Researcher: The target is a DUF4375 domain-containing protein from Cryomorphaceae: MITLFGRKKLTENTIANIFVNSLVDLVDKGFEDVAELIRTDPSFVRSPQIDPNNSDPFLLILVAGNISYIPKYFNSGQDRRIIELSMEKLANMYDMEKLEFATLVKEYKTLMTRLNHPSKNTLYAMSKAVFAKYNLNEFQEEYFRDLNTPNPIFLKKMNEIMEHFIWNWEAFFDKYKVSS
The starting design is a 64-residue minibinder: MLFFSSRKKRREVREAMMREDADDDDDDLTEDDFLFFIFEFFSSKSRDEFPRFFLRALLRFLFE

The predicted pose of the binder on its target:
């Protein structure tokens, strides 16, 4: 491909730095707006009580979701190293031991799989996890609240929001390649 | 609360990581670089449907 001859080479460590820091920075600067969009959504009969400073569950959902895409875009071995580097860097940024942070991410992945069953769509899993982790059911109209099921109109909107928090490795590898 | 780190502490750790990666002539580690990374690699085909959200995130990124 012609683009392969013009791409800047980056080490795995630098790629992990860029990915992790871009994600954390987007969450730190963007979650308040996401919370506002949720609080004002007409699908709720009462405004959801989301603390705009409590982005921790949202971050973990995004980490779990974004990591699931990595094996598709990296060679075997590279994918494991990028994930490991990412866990180390995230743990450091959040002042937590690496194994402890990785355990939290695994717990969130397990929850997301359960909530999304039988669907395997990672985007839907992330949206359903936001709905569950921020207790949005209690603010829905009685029909959906009694079913404990997200309003499909809201879920579609949540999917559109979450899409902005998925790292596009195809676009990334149009511009960069892994140094070997 | 799951994490005890503040946004300020996380920003400091990020800057240390970026200094570690910086070399003498190629600089991927400025605020402008992260605006580029977010715009290029987190944008989606739904971008036109969320212009205010995306713009607000970028403005907070620029002024924080």
């Amino acid at each position: 491909m012609i683009t392969l001859f013009g791409r800047k080479k980056l080490t795995e460590n630098t790629i992990a730095n860029i990915f992790v820091n871009s994600l954390v920075d987007l969450v730190d600067k963007g979650f308040e707006d996401v919370a506002e969009l949720i609080r004002t959504d007409p699908s709720f009969v009462r405004s959801p009580q989301i603390d705009p400073n409590n982005s921790d569950p949202f971050l973990l959902i995004l980490v779990a979701g974004n990591i699931s895409y990595i094996p598709k875009y990296f060679n075997s071995g590279q994918d494991r190293r990028i994930i490991e580097l990412s866990m180390e860097k995230l743990a450091n940024m959040y002042d937590m031991e690496k194994l402890e942070f990785a355990t939290l991410v695994k717990e969130y992945k397990t929850l997301m799989t359960r909530l999304n069953h039988p669907s395997k769509n990672t985007l839907y899993a992330m949206s359903k996890a936001v709905f569950a982790k921020y207790n949005l059911n209690e603010f829905q109209e009685e029909y959906f609240r009694d079913l404990n099921t997200p309003n499909p109109i809201f879920l579609k909107k949540m999917n559109e929001i979450m899409e902005h928090f998925i790292w596009n490795w195809e676009a990334f590898f149009d511009k960069y390649k892994v140094s070997s | 609360m799951l994490f005890f780190s503040s946004r300020k502490k996380r920003r400091e750790v990020r800057e240390a990581m970026m200094r570690e990666d910086a070399d003498d002539d190629d600089d991927d580690l400025t605020e402008d670089d992260f605006l580029f990374f977010i715009f290029e690699f987190f944008s989606s085909k739904s971008r036109d449907e969320f212009p205010r959200f995306f713009l607000r995130a970028l403005l907070r990124f620029l002024f924080e």
What is the site like?

Modeller: It is mostly helical, with hydrophobic patches around target L60 and Y94 and around H164 to Y176, plus the acidic D25, D28 and D33. The binder meets it with an N-terminal loop and three helices. All structures and effects on binding here are computed, and none comes from an assay.

Researcher: Each step is compared with the running best. What do R14N in helix 1 and F50Y in a loop do?

Modeller: The modelled interaction gets weaker. Binder R14 forms a salt bridge with target D25, and F50 lies against target I161 and H164. The variant cannot be placed reliably, so its contacts are unknown, though neutral asparagine cannot replace a salt bridge.

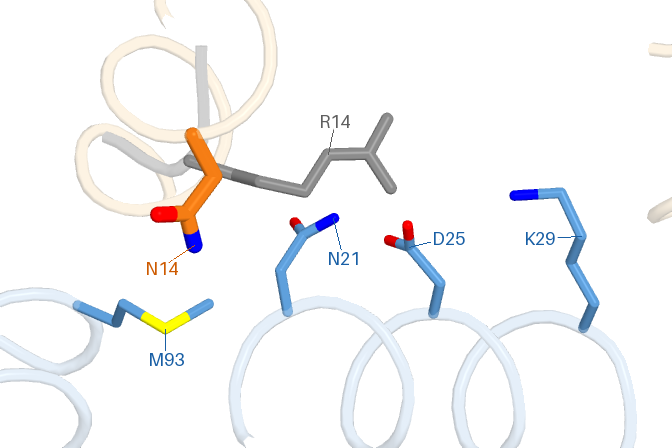
R14N near target N21, D25 and K29, with the old side chain gray, the new one orange and target residues blue. Throughout, dashed lines are the polar contacts of just the one model drawn; the description keeps to bonds found in a majority of the models.

Researcher: And F53L, in helix 3?

Modeller: The modelled interaction stays about the same. Leucine keeps target D33 and trades V34 and F165 for L37, suggesting that a smaller hydrophobic side chain can serve here. The starting design remains the running best.

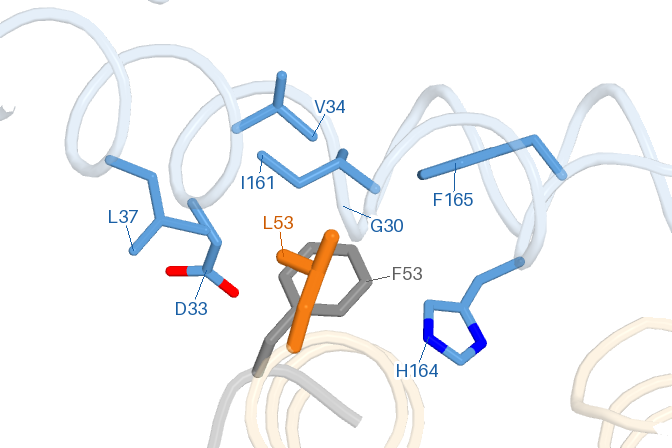
F53L with target D33, V34, L37 and F165.

Researcher: What about V13K in helix 1 with A57I in helix 3?

Modeller: Together they strengthen the modelled interaction, and both carry forward. Lysine keeps valine's contacts with target N92 and M93, adding a hydrogen bond to the N92 backbone and a salt bridge to D95. Isoleucine rests on target G30, where alanine only grazes the surrounding helix. Either substitution could be responsible.

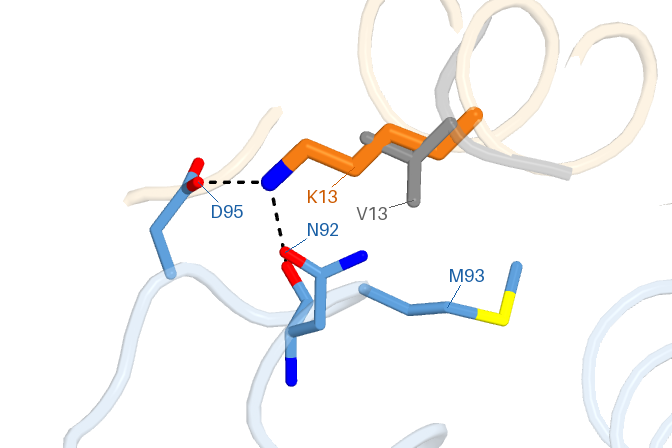
V13K with target N92, M93 and D95.

Researcher: How does R14K fare?

Modeller: The modelled interaction gets stronger, and K14 joins the running best. Lysine retains the contact with target N21 and the D25 salt bridge, without arginine's close approach to the positive target K29. Less repulsion is a plausible explanation.

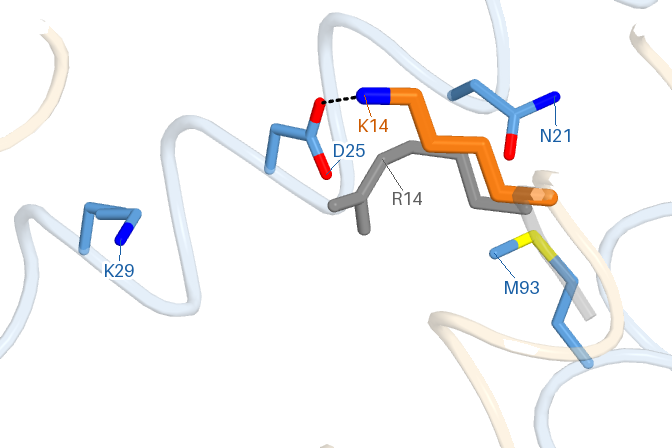
R14K with target N21, D25 and K29.

Researcher: What follows from M17T in helix 1 and F41M in helix 2?

Modeller: A much weaker modelled interaction. Binder M17 lies against target N17, K89 and M93, while F41 nestles among target W167, A171, F172 and Y176. Losing methionine's reach or the aromatic ring could each be costly, but no reliable pose emerges to show what changes.

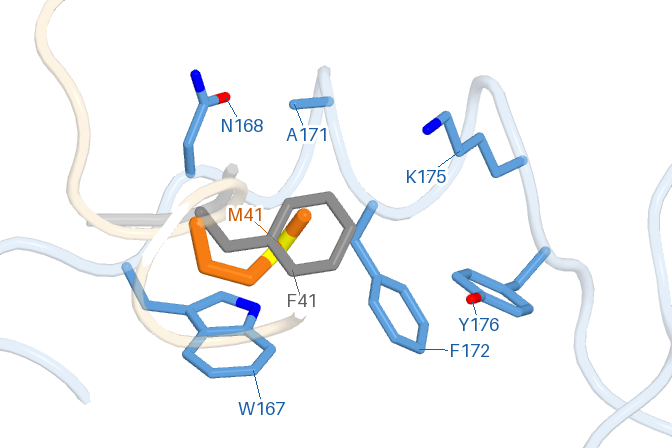
F41M with target W167, A171, F172 and Y176.

Researcher: And K14Y?

Modeller: The modelled interaction weakens sharply. Tyrosine still touches target N21 but forfeits the D25 salt bridge, and binder F3 and S5 lose hydrogen bonds too. Taken with asparagine, arginine and lysine, this suggests that position 14 needs a positive charge.

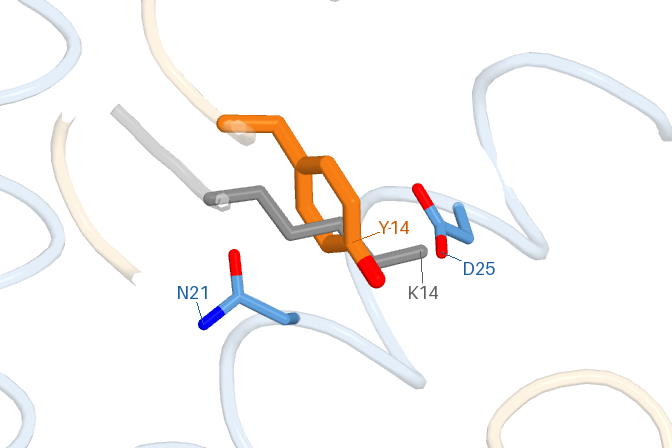
K14Y with target N21 and D25.

Researcher: What do F3Y in the N-terminal loop and F61Y in helix 3 do?

Modeller: They weaken the modelled interaction. Binder F3 sits among target L59, L60, Y94, M96 and F101 and makes a backbone hydrogen bond to D56, whereas Y3 holds no lasting contact. Binder Y61 gains a hydrogen bond to target D25 but leaves L26. A hydroxyl may suit the greasy pocket around position 3 poorly, though the pair leaves that uncertain.

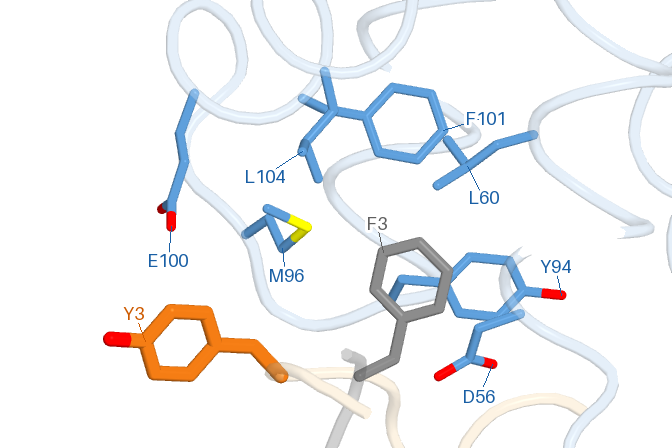
F3Y with target D56, L60, Y94, M96 and F101.

Researcher: What about its neighbour, with L2N?

Modeller: The modelled interaction gets weaker. Leucine lies against target D56 and hydrogen-bonds to it through the backbone, while asparagine only brushes it. A larger, less polar side chain may help hold this loop in place.

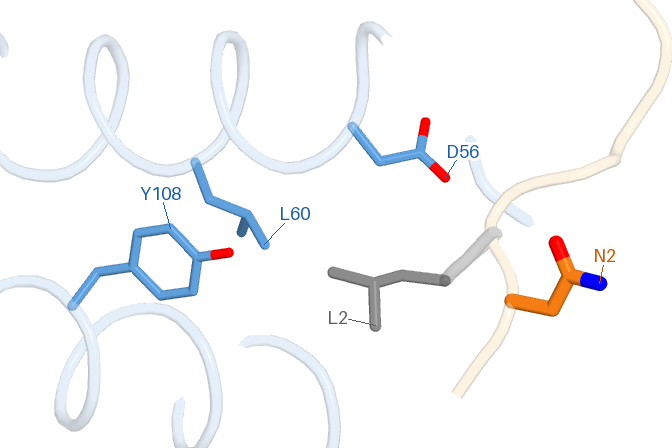
L2N with target D56, L60 and Y108.

Researcher: And R7G in helix 1 with F53Y?

Modeller: The modelled interaction is far weaker. Glycine gives up arginine's packing and hydrogen bond with target D28, and may loosen the helix. Binder Y53 keeps the ring's contacts and adds a hydrogen bond to the target I161 backbone. The losses cluster at the binder's N-terminus, which points toward R7G without isolating it.

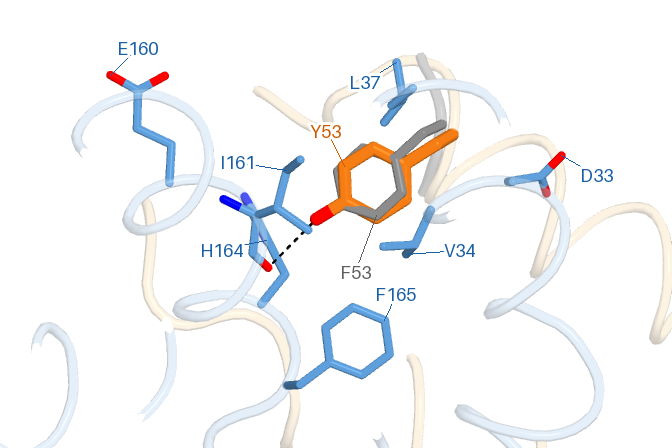
F53Y with target L37, I161, H164 and F165.

Researcher: How about L2Y with R60Y, in helix 3?

Modeller: There is little change in the modelled interaction, and neither is kept. Binder Y2 holds on to target D56, reaches P57, L60 and L104, and hydrogen-bonds to Y108. Binder Y60 loses arginine's salt bridges to target E32 and D33 and its hydrogen bond to the K29 backbone. Gain and loss may cancel.

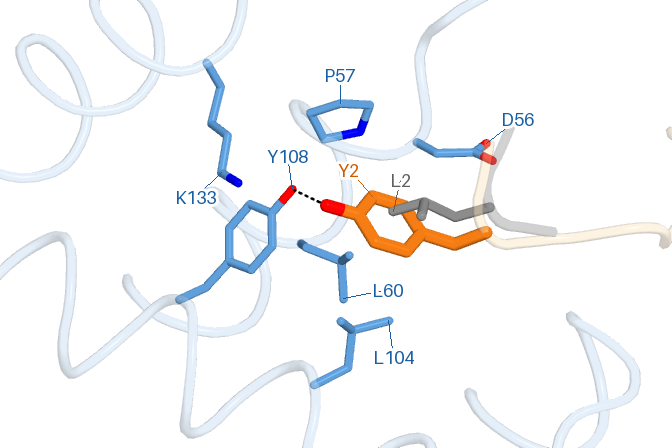
L2Y with target D56, P57, L60, L104 and Y108.

Researcher: What does K9M do in helix 1?

Modeller: It leaves the modelled interaction essentially unchanged and is not adopted. Lysine's salt bridge to target D95 disappears, and methionine finds no stable partner. That bridge seems dispensable, perhaps because binder K13 also pairs with D95.

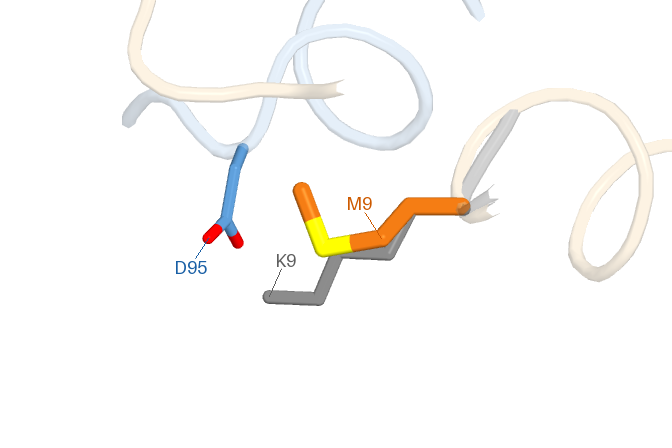
K9M with target D95.

Researcher: And F34Y in helix 2 with R60K?

Modeller: The modelled interaction gets stronger, so both enter the running best. Tyrosine stays against target I18 and N21 and adds a hydrogen bond to N21. Lysine preserves arginine's salt bridges and its bond to the target K29 backbone. The new hydrogen bond is a plausible cause, but the two effects are not separated.

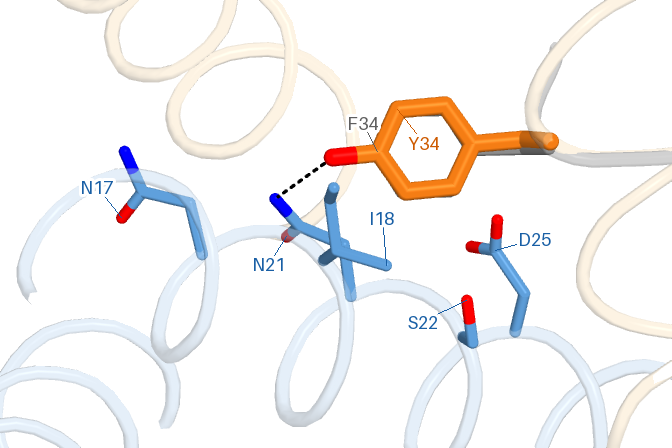
F34Y with target I18, N21 and S22.

Researcher: What about S5D in the N-terminal loop and I38T in helix 2?

Modeller: They weaken the modelled interaction greatly. Serine hydrogen-bonds to the target M93 backbone and touches Y94, and aspartate keeps neither contact. Position 38 shifts from target S22 to L26. Aspartate cannot donate a hydrogen bond as serine's hydroxyl can, and threonine offers less hydrophobic surface, so both may contribute.

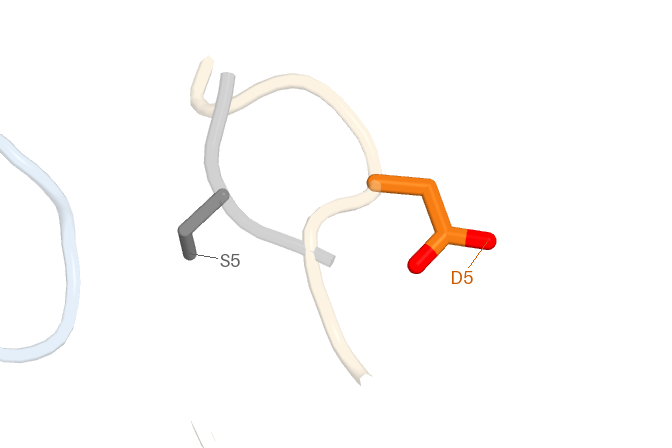
S5D with the old binder overlaid on the new pose and no target residue near enough to draw.

Researcher: And R7H with R56A, in helix 3?

Modeller: The modelled interaction gets weaker. Histidine still touches target D28 but lacks arginine's hydrogen bond to its backbone, and alanine gives up the salt bridge to target D33. Each removes a long, positive side chain beside an acid, which may explain the decline.

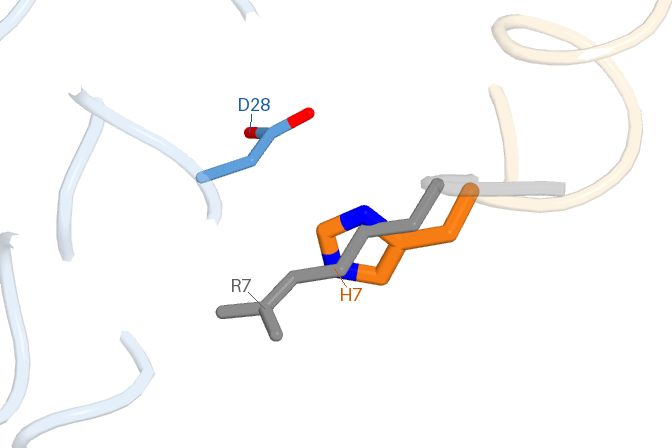
R7H with target D28.

Researcher: How does M17Y fare?

Modeller: The modelled interaction becomes much weaker. Tyrosine retains none of methionine's contacts with target N17, K89 and M93, and distant binder F3 slips off target L59 and L60. The rigid ring may fit badly where a flexible chain lies comfortably, displacing the binder.

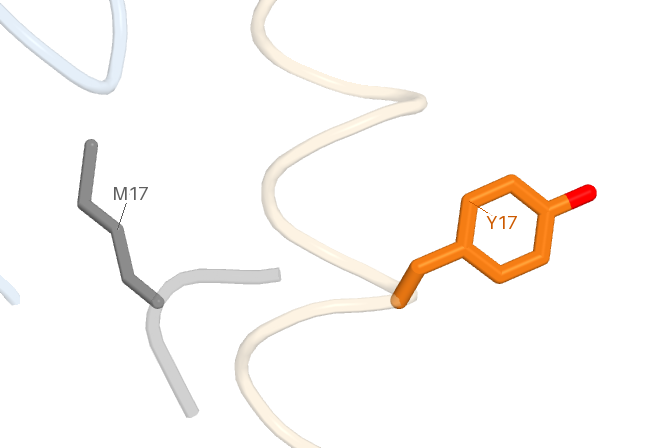
M17Y with the old binder overlaid on the new pose and no target residue within drawing range.

Researcher: What do the loop substitutions F4R and L29I do?

Modeller: The modelled interaction strengthens, and both are kept. Neither residue at position 4 has a lasting target contact, and isoleucine touches target I18 just as leucine does. The contacts don't explain this gain.

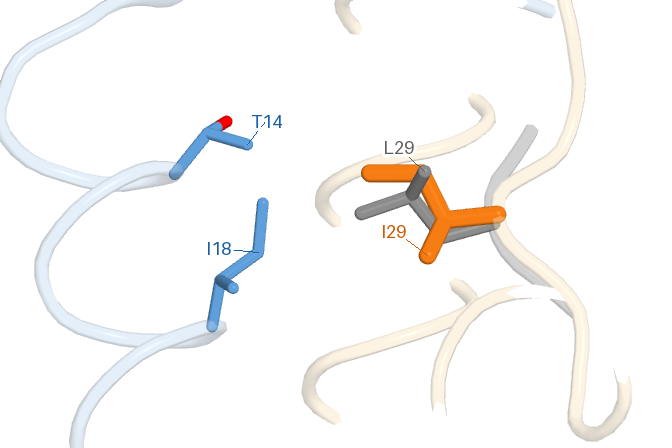
L29I with target T14 and I18.

Researcher: Which design is best overall?

Modeller: The one carrying F4R, V13K, R14K, L29I, F34Y, A57I and R60K. It has a confidently modelled interface and is predicted to bind far more strongly than the start: MLFRSSRKKRREKKEAMMREDADDDDDDITEDDYLFFIFEFFSSKSRDEFPRFFLRILLKFLFE

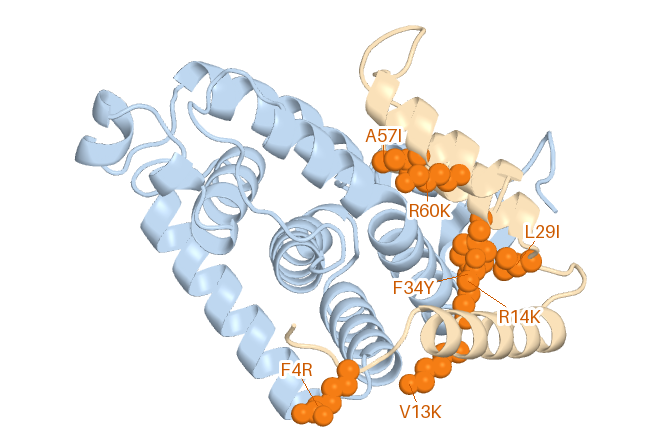
The final complex, with the target pale blue, the binder pale orange and side chains that differ from the start as orange spheres.

Researcher: So what does this target want from a binder?

Modeller: The predictions favor hydrophobic anchors combined with positive side chains facing the target's acids. Binder F3 fills the pocket by target L60 and Y94, F41 and F42 cover the patch around target W167, and flexible M17 lies on target M93. Position 53 accepts phenylalanine or leucine, and position 2 appears to suit leucine or tyrosine.

The clearest charge preference is lysine at binder 14, facing target D25. The favored design also has K13 by target D95, R7 and R10 by D28, and R56 and K60 by D33. Binder S5 and Y34 supply hydrogen bonds, and I57 covers target G30. Much of this rests on paired substitutions, and R10 and F42 are never varied.

The predictions argue against an uncharged residue at binder 14, tyrosine at 17 and asparagine at 2. More tentatively, since these come in pairs, they disfavor tyrosine at 3, aspartate at 5, and replacing R7 or F41.